# Substitutions in a minibinder against EKC/KEOPS complex subunit TPRKB-like

The target is EKC/KEOPS complex subunit TPRKB-like, from Neoptera.

Target sequence: MSDDLNVFCEELDSCTGLRISIALLRNVENSKDVKAKVMSGSLQCAVIKASLIVDPCQVVVAANRAAIGLSTGTMVTRSVYTELLFNLSISKNISQSLIKFGVHEDDQDILVATFDKQDASSIDSVLSEIVGRLVPLSELRNICDRKLVCKSYKVGDLEAKTTTLLDSVVSRIATSEFVSH

Starting binder: MSPLFEEILEEQKEIVKKNTRDNPTLQKMFIRVLTSRIKLLAAEIGGKVSDEEIEKQYEKLRKKLKKEKKKLITAELFQMFFKFFAKLRKLR

Here is the predicted structure of the unmutated complex.
Amino acid sequence: MSDDLNVFCEELDSCTGLRISIALLRNVENSKDVKAKVMSGSLQCAVIKASLIVDPCQVVVAANRAAIGLSTGTMVTRSVYTELLFNLSISKNISQSLIKFGVHEDDQDILVATFDKQDASSIDSVLSEIVGRLVPLSELRNICDRKLVCKSYKVGDLEAKTTTLLDSVVSRIATSEFVSH
Amino acid sequence: MSPLFEEILEEQKEIVKKNTRDNPTLQKMFIRVLTSRIKLLAAEIGGKVSDEEIEKQYEKLRKKLKKEKKKLITAELFQMFFKFFAKLRKLR
Repeated sequence: MSDDLNVFCEELDSCTGLRISIALLRNVENSKDVKAKVMSGSLQCAVIKASLIVDPCQVVVAANRAAIGLSTGTMVTRSVYTELLFNLSISKNISQSLIKFGVHEDDQDILVATFDKQDASSIDSVLSEIVGRLVPLSELRNICDRKLVCKSYKVGDLEAKTTTLLDSVVSRIATSEFVSH
Repeated sequence: MSPLFEEILEEQKEIVKKNTRDNPTLQKMFIRVLTSRIKLLAAEIGGKVSDEEIEKQYEKLRKKLKKEKKKLITAELFQMFFKFFAKLRKLR
């Protein structure tokens, strides 16, 4: 029941055969335990620092890139979940990207994302491991630090006058692999 | 935005639609990204590159897209788009 009301679900590019499920949790009490389980692999999900996320579309774009990387054998990290976190960043430093966008031990607001094939759904199992309040994704507007996001993605003045922050961020995520080295 | 950039946008929208037909939410998101990036490019170029040069560079993109006989994944499509954008930025 709570999954249907507060879980965002999206089909990714058809070549991947995957869906992404996204949930927002507030007042999380066990982020330290969750981080440990994700790092050990006993919990299969991405746990994302909610203050850096403008909208679920930001996660979907990063997830789509990760899923394509998985299906084409071009991932730069060891799992599709670390790949999602890496793709949220504009940094080419893997460790820095995972530290910035991944959950910290004392985080109270987190996004949880799972990849699933067709009719499978693993997000309920993941959510059962997290002590916190499942809320509508619309609450991101109250959590997101938009000034920090703008700084993190290096959005300039002309761009800020021309496009929305979400479009600037999503465009960078969608195009980061094409940036000149 | 100039009629030339509007024409480019509409052509590129159609290519995105063809390559995301099975994913309507992703389609809307990518068209939104494409629209915002072309608007930004048009603002950045702003008369600094002639329409003739823009058309020349766009024709190179159009030829590359015609060579692709199979359905492109979204990353390949955006890679091709942003190479065209980068070229125009260098010419301004």

All structures and binding outcomes here are computed predictions, not measurements.

## Asn23 to Leu, Thr25 to Val

Q: In the starting binder, our first reference, loop residue Asn23 touches target Asp13, and Thr25 on helix 2 hydrogen-bonds to target Glu10. Do these substitutions cost any binding?

A: No, predicted binding improves, and this design becomes the reference. Leu23 still touches target Asp13. Val25 meets target Leu12, Asp13 and Asn64 and makes a backbone hydrogen bond to that aspartate. Broader packing may explain the gain.

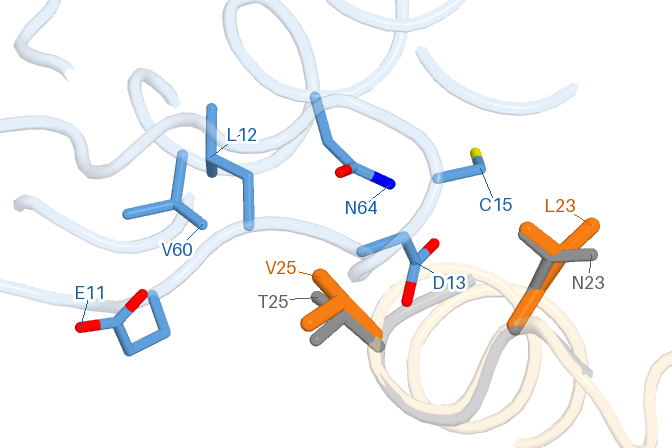
Asn23 to Leu and Thr25 to Val near target Asp13 and Asn64, old binder overlaid on the new pose, with old side chains gray, new ones orange and target residues blue. Each close-up shows one of several predicted models, with close polar atoms joined by dashes; some don't hold up in repeat predictions, and the text doesn't count them.

## Leu26 to His, Arg37 to His, Phe82 to Asn

Q: Leu26 makes a backbone hydrogen bond to target Asp13, Arg37 pairs with target Glu159, and Phe82 on helix 4 touches target Thr175 and Val179. Should these substitutions be avoided?

A: Yes, predicted binding drops sharply. The binder cannot be placed reliably, so contacts offer no explanation.

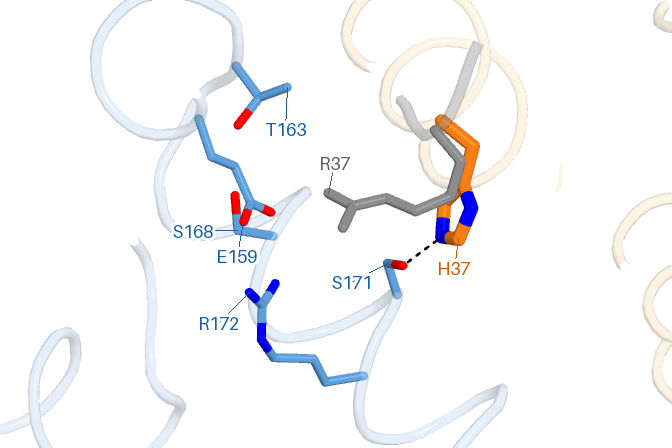
Arg37 to His near target Glu159 and Ser171.

## Phe30 to Tyr, Ala75 to Leu

Q: Both old residues touch target Phe178, and Phe30 also reaches target Ala174. Is this a better or a worse binder?

A: A worse one, as modelled. Leu75 keeps its contact while Tyr30 disengages, perhaps because the two enlarged side chains compete for space.

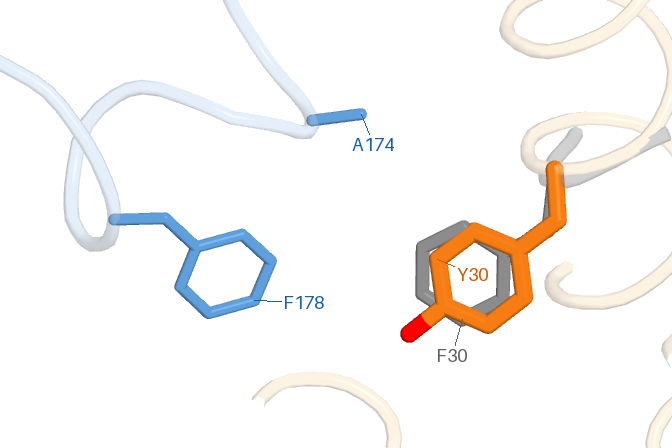
Phe30 to Tyr near target Ala174 and Phe178.

## Leu26 to Met, Ser36 to Ala

Q: Leu26 offers only its backbone bond, while Ser36 touches target Thr163 and hydrogen-bonds to target Ser171. Would you expect these substitutions to help engagement?

A: Yes, they are predicted to help, and this design becomes the reference. Met26 adds packing against target Val61, Asn64, Arg65 and Ala174, while Ala36 keeps only target Thr163. Methionine's flexible reach plausibly helps, though neither substitution is tested alone.

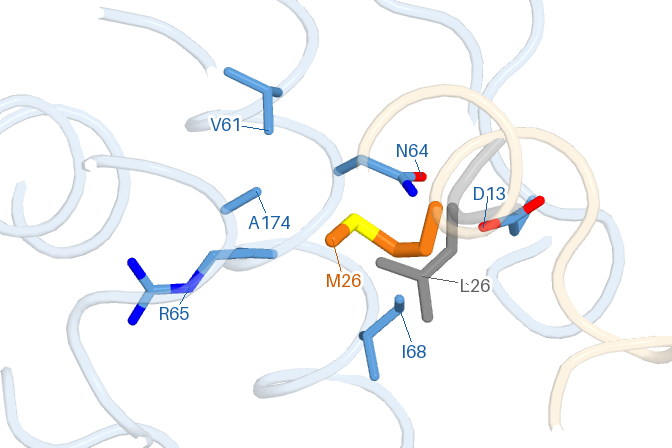
Leu26 to Met near target Val61, Asn64, Arg65 and Ala174.

## Leu23 to Gln, Lys39 to Gly

Q: Leu23 rests on target Asp13, and Lys39 grazes target Thr162. What happens to complex formation?

A: It is predicted to be strongly disfavoured. Both contacts persist, but Met26 leaves target Val61, Asn64 and Arg65. Glycine may also destabilise helix 2.

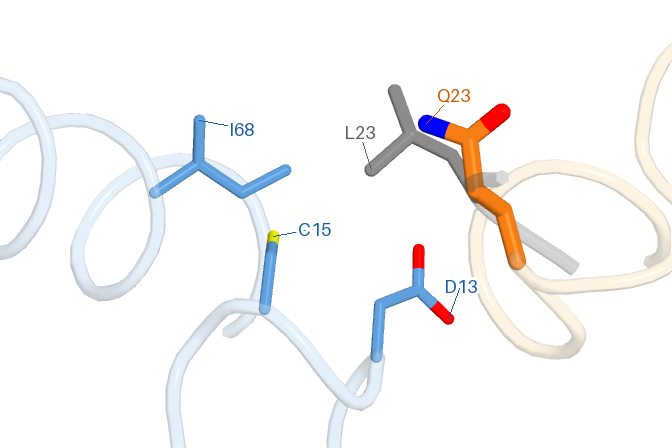
Leu23 to Gln near target Asp13 and Ile68.

## Val33 to Leu, Thr74 to Leu

Q: Val33 lies against target Ser171 and Thr175, and Thr74 against target Phe178. Do these substitutions compromise recognition?

A: Yes, predicted recognition suffers. Leu33 gains no partners, Leu74 loses contact, and Met26 sheds the same packing. Extra bulk may keep the helices from settling closely.

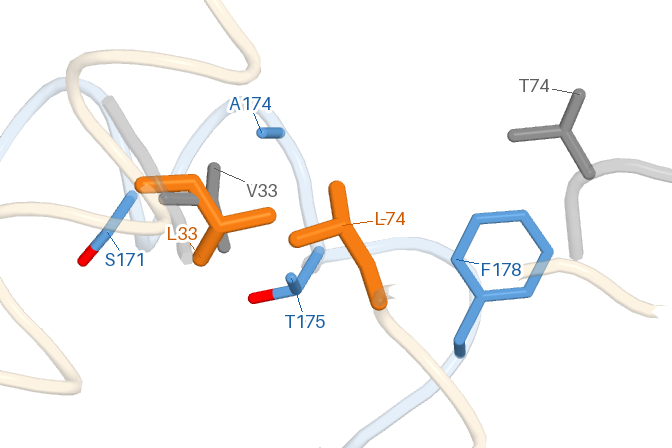
Val33 to Leu and Thr74 to Leu near target Ser171 and Phe178.

## Leu23 to Ala, Ala75 to Lys, Phe82 to Met

Q: Leu23 touches target Asp13, Ala75 target Phe178, and Phe82 target Thr175 and Val179. Does replacing them cost anything?

A: Yes, predicted binding weakens. Ala23 and Lys75 keep their partners, but Met82 does not, suggesting that the lost ring matters.

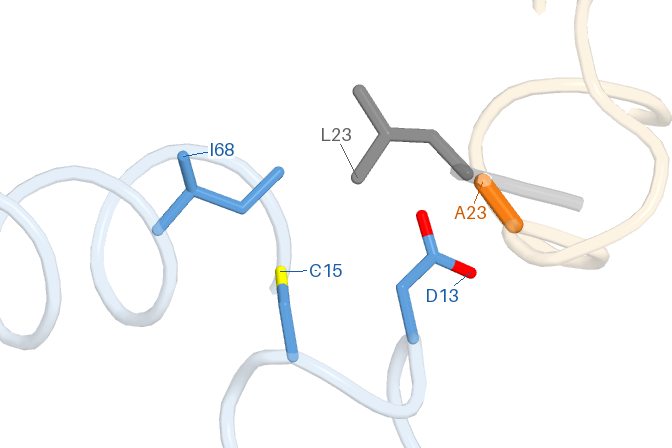
Leu23 to Ala near target Asp13 and Ile68.

## Leu23 to Asn, Val25 to Ser, Met26 to Leu

Q: All three old residues contact target Asp13, and Val25 and Met26 also meet target Asn64. Should this combination be avoided?

A: Yes, predicted binding falls steeply. The binder shifts, with Asn23 hydrogen-bonding to the backbone of target Glu11 and Leu12, and Ser25 to target Glu10. Leu26 touches only target Asp13 and Asn64. The polar bonds apparently cannot replace the lost packing.

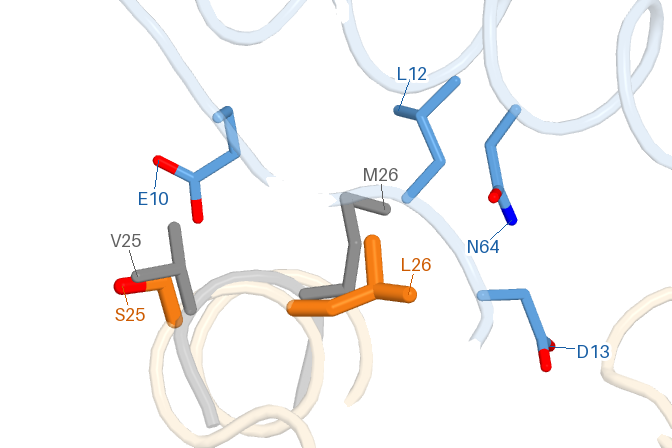
Val25 to Ser and Met26 to Leu near target Glu10 and Asn64, old binder overlaid on the new pose.

## Phe78 to Lys, Gln79 to Arg

Q: Phe78 covers target Thr175 and Phe178, and Gln79 hydrogen-bonds to the latter's backbone. How will complex formation respond?

A: It is predicted to be heavily disfavoured. The binder moves, Lys78 bonds to the backbone of target Ala174, and Arg79 has no lasting partner. Charged side chains probably suit this largely nonpolar patch poorly.

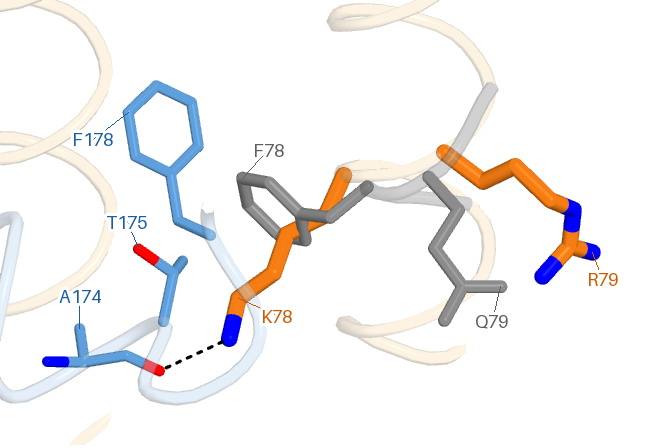
Phe78 to Lys and Gln79 to Arg near target Ala174 and Phe178.

## Phe30 to Leu, Phe82 to Gln

Q: Together these rings cover target Ala174, Thr175, Phe178 and Val179. Does replacing them compromise recognition?

A: Yes, severely in the prediction. Neither replacement holds a contact, which suggests that this patch needs broad aromatic surfaces.

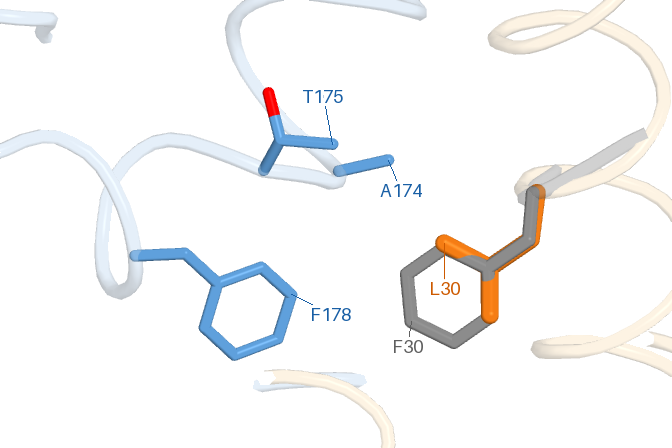
Phe30 to Leu near target Ala174, Thr175 and Phe178.

## Phe30 to Tyr, Val33 to Ala, Glu76 to Asp

Q: Phe30 touches target Ala174, Thr175 and Phe178, Val33 touches target Ser171 and Thr175, and Glu76 has no stable partner. Is there a cost in binding?

A: No, predicted binding improves, and this design becomes the reference. Tyr30 holds target Ala174 and Phe178, Ala33 keeps target Ser171, and Asp76 stays free. Arg37 gains hydrogen bonds to target Ser171 and Thr175, and Leu23 reaches target Ile68, although Met26 loses some packing. The smaller alanine may let the helix settle and accommodate tyrosine, which earlier disengaged alongside Val33 and Leu75.

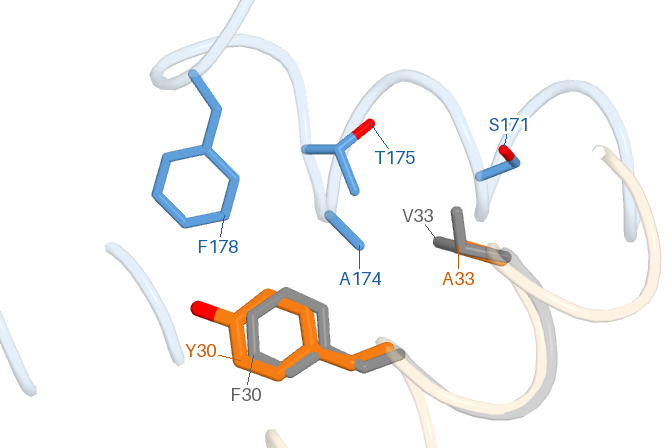
Phe30 to Tyr and Val33 to Ala near target Ser171 and Phe178.

## Tyr30 to Leu, Ala33 to Asn

Q: Tyr30 meets target Ala174 and Phe178, and Ala33 target Ser171. Should these substitutions be avoided?

A: Yes, predicted binding drops greatly. Asn33 touches target Val170 and bonds to the backbone of target Ser171, but Leu30 again makes no lasting contact. Losing the ring probably outweighs the added bond.

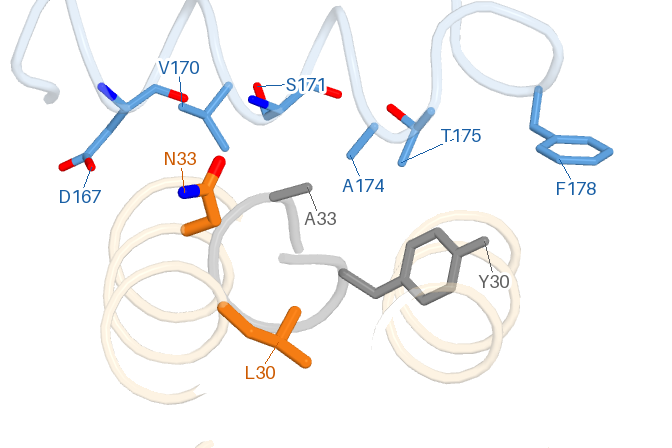
Tyr30 to Leu and Ala33 to Asn near target Val170, Ser171 and Phe178.

## Val25 to His, Arg32 to Trp

Q: Val25 sits among target Leu12, Asp13 and Asn64, while Arg32 touches target Leu166 and forms a salt bridge with target Asp167. Is the resulting binder better or worse?

A: Far worse, as predicted. Both new rings lose contact. Histidine may fit poorly, and tryptophan cannot replace the charge pair.

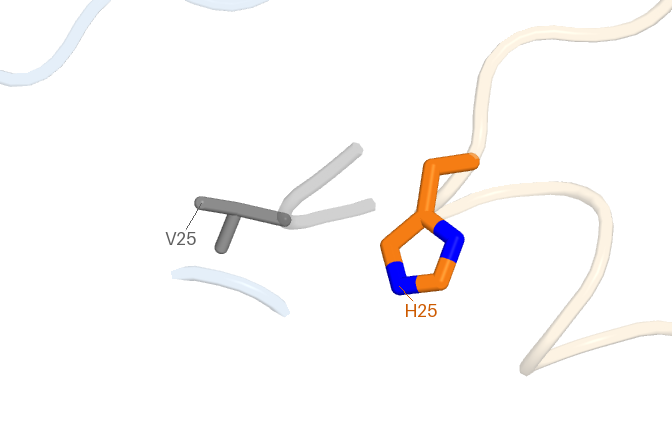
Val25 to His, old binder overlaid on the new pose, with no target residue close enough to draw.

## Leu23 to Ser, Met26 to Gln

Q: Both old residues contact target Asp13 and Ile68, and Met26 also reaches target Arg65 and Ala174. Would you expect polar replacements to help engagement?

A: No, they are expected to hinder it. Ser23 only brushes target Asp13, and Gln26 retains just the backbone bond and target Ile68. Reduced nonpolar packing is the likely cause.

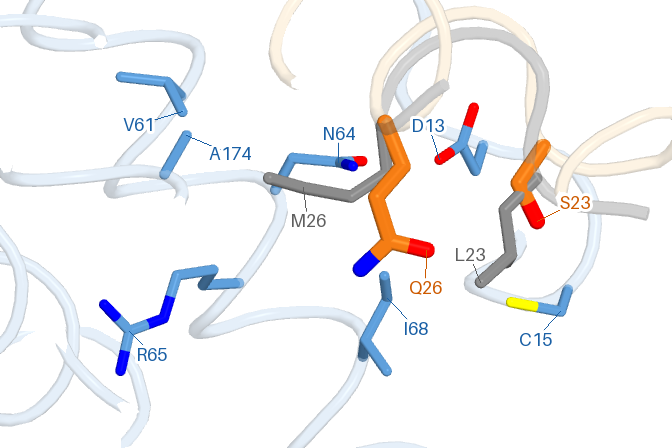
Leu23 to Ser and Met26 to Gln near target Asp13, Arg65 and Ile68.

## Val25 to Thr, Ala75 to Lys

Q: Val25 contacts target Leu12, Asp13 and Asn64, and Ala75 target Phe178. What is the outlook for complex formation?

A: It is predicted to be about the same, so the reference stays. Lys75 keeps its contact. Thr25, shaped like valine, adds a hydrogen bond to target Asp13, perhaps offsetting lost packing on target Leu12.

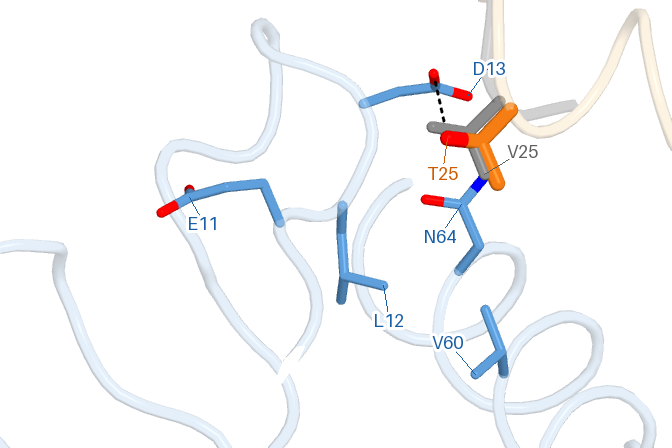
Val25 to Thr near target Leu12, Asp13 and Asn64.

## Met29 to Trp, Arg32 to Met

Q: Met29 lies on target Cys57 and Val61, and Arg32 meets target Leu166 and Asp167. Do these substitutions compromise recognition?

A: Yes, modelled recognition suffers badly. The binder repositions, Trp29 keeps only target Cys57, and Met32 disengages. Crowding and the missing salt bridge could both contribute.

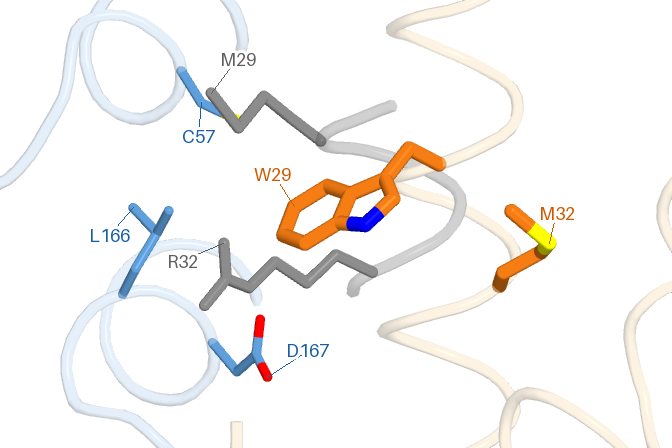
Met29 to Trp and Arg32 to Met near target Cys57 and Asp167, old binder overlaid on the new pose.

## Phe78 to Leu, Phe82 to Arg

Q: Both rings touch target Thr175, with Phe78 also on target Phe178 and Phe82 on target Val179. Does replacing them cost binding?

A: Yes, predicted binding declines. Leu78 keeps both partners, while Arg82 merely skims target Val179, making position 82 the likelier cause.

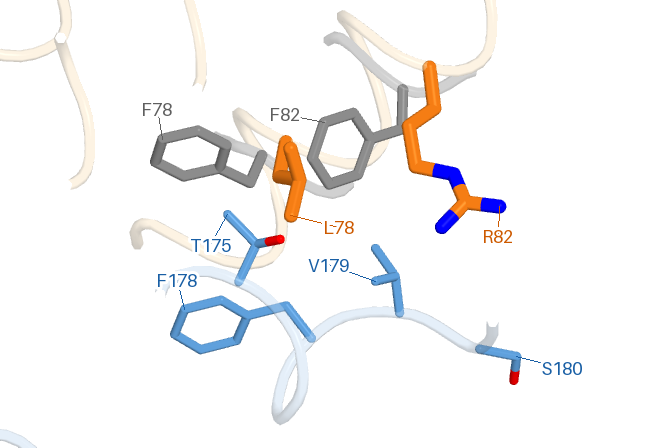
Phe78 to Leu and Phe82 to Arg near target Thr175, Phe178 and Val179.

## What this target wants from a binder

The best design carries Asn23 to Leu, Thr25 to Val, Leu26 to Met, Phe30 to Tyr, Val33 to Ala, Ser36 to Ala and Glu76 to Asp. It is predicted to bind far better than the start, with a confidently modelled interface.

Final binder: MSPLFEEILEEQKEIVKKNTRDLPVMQKMYIRALTARIKLLAAEIGGKVSDEEIEKQYEKLRKKLKKEKKKLITADLFQMFFKFFAKLRKLR

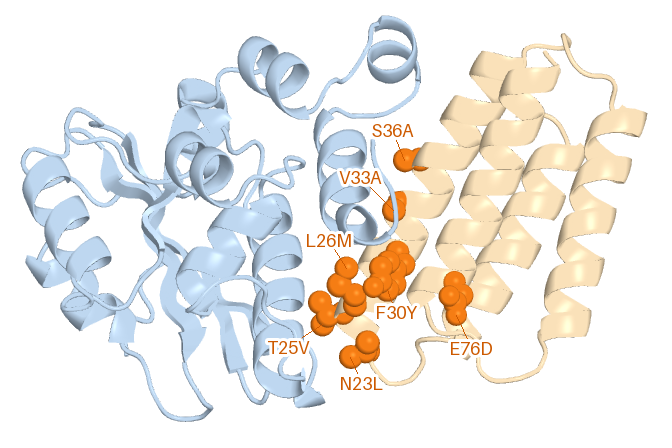
The final complex, with the target pale blue, the binder pale orange and substituted side chains as orange spheres.

The predictions favour nonpolar Leu23, Val25 and Met26 around target Asp13, Asn64 and Ile68, with threonine apparently tolerated at 25. Along helix 2, they favour flexible Met29 against target Cys57 and Val61, positive Arg32 opposite target Asp167, and small Ala33 with hydrogen-bonding Arg37 at target Ser171. Aromatic rings at binder positions 30, 78 and 82 suit the target patch from Ala174 to Val179.

Because the substitutions come in groups, these individual preferences remain inferences. The predictions argue against removing the rings, adding bulk at binder positions 25, 29 or 33, losing the charge at 32, or giving up broad nonpolar packing for polar contacts.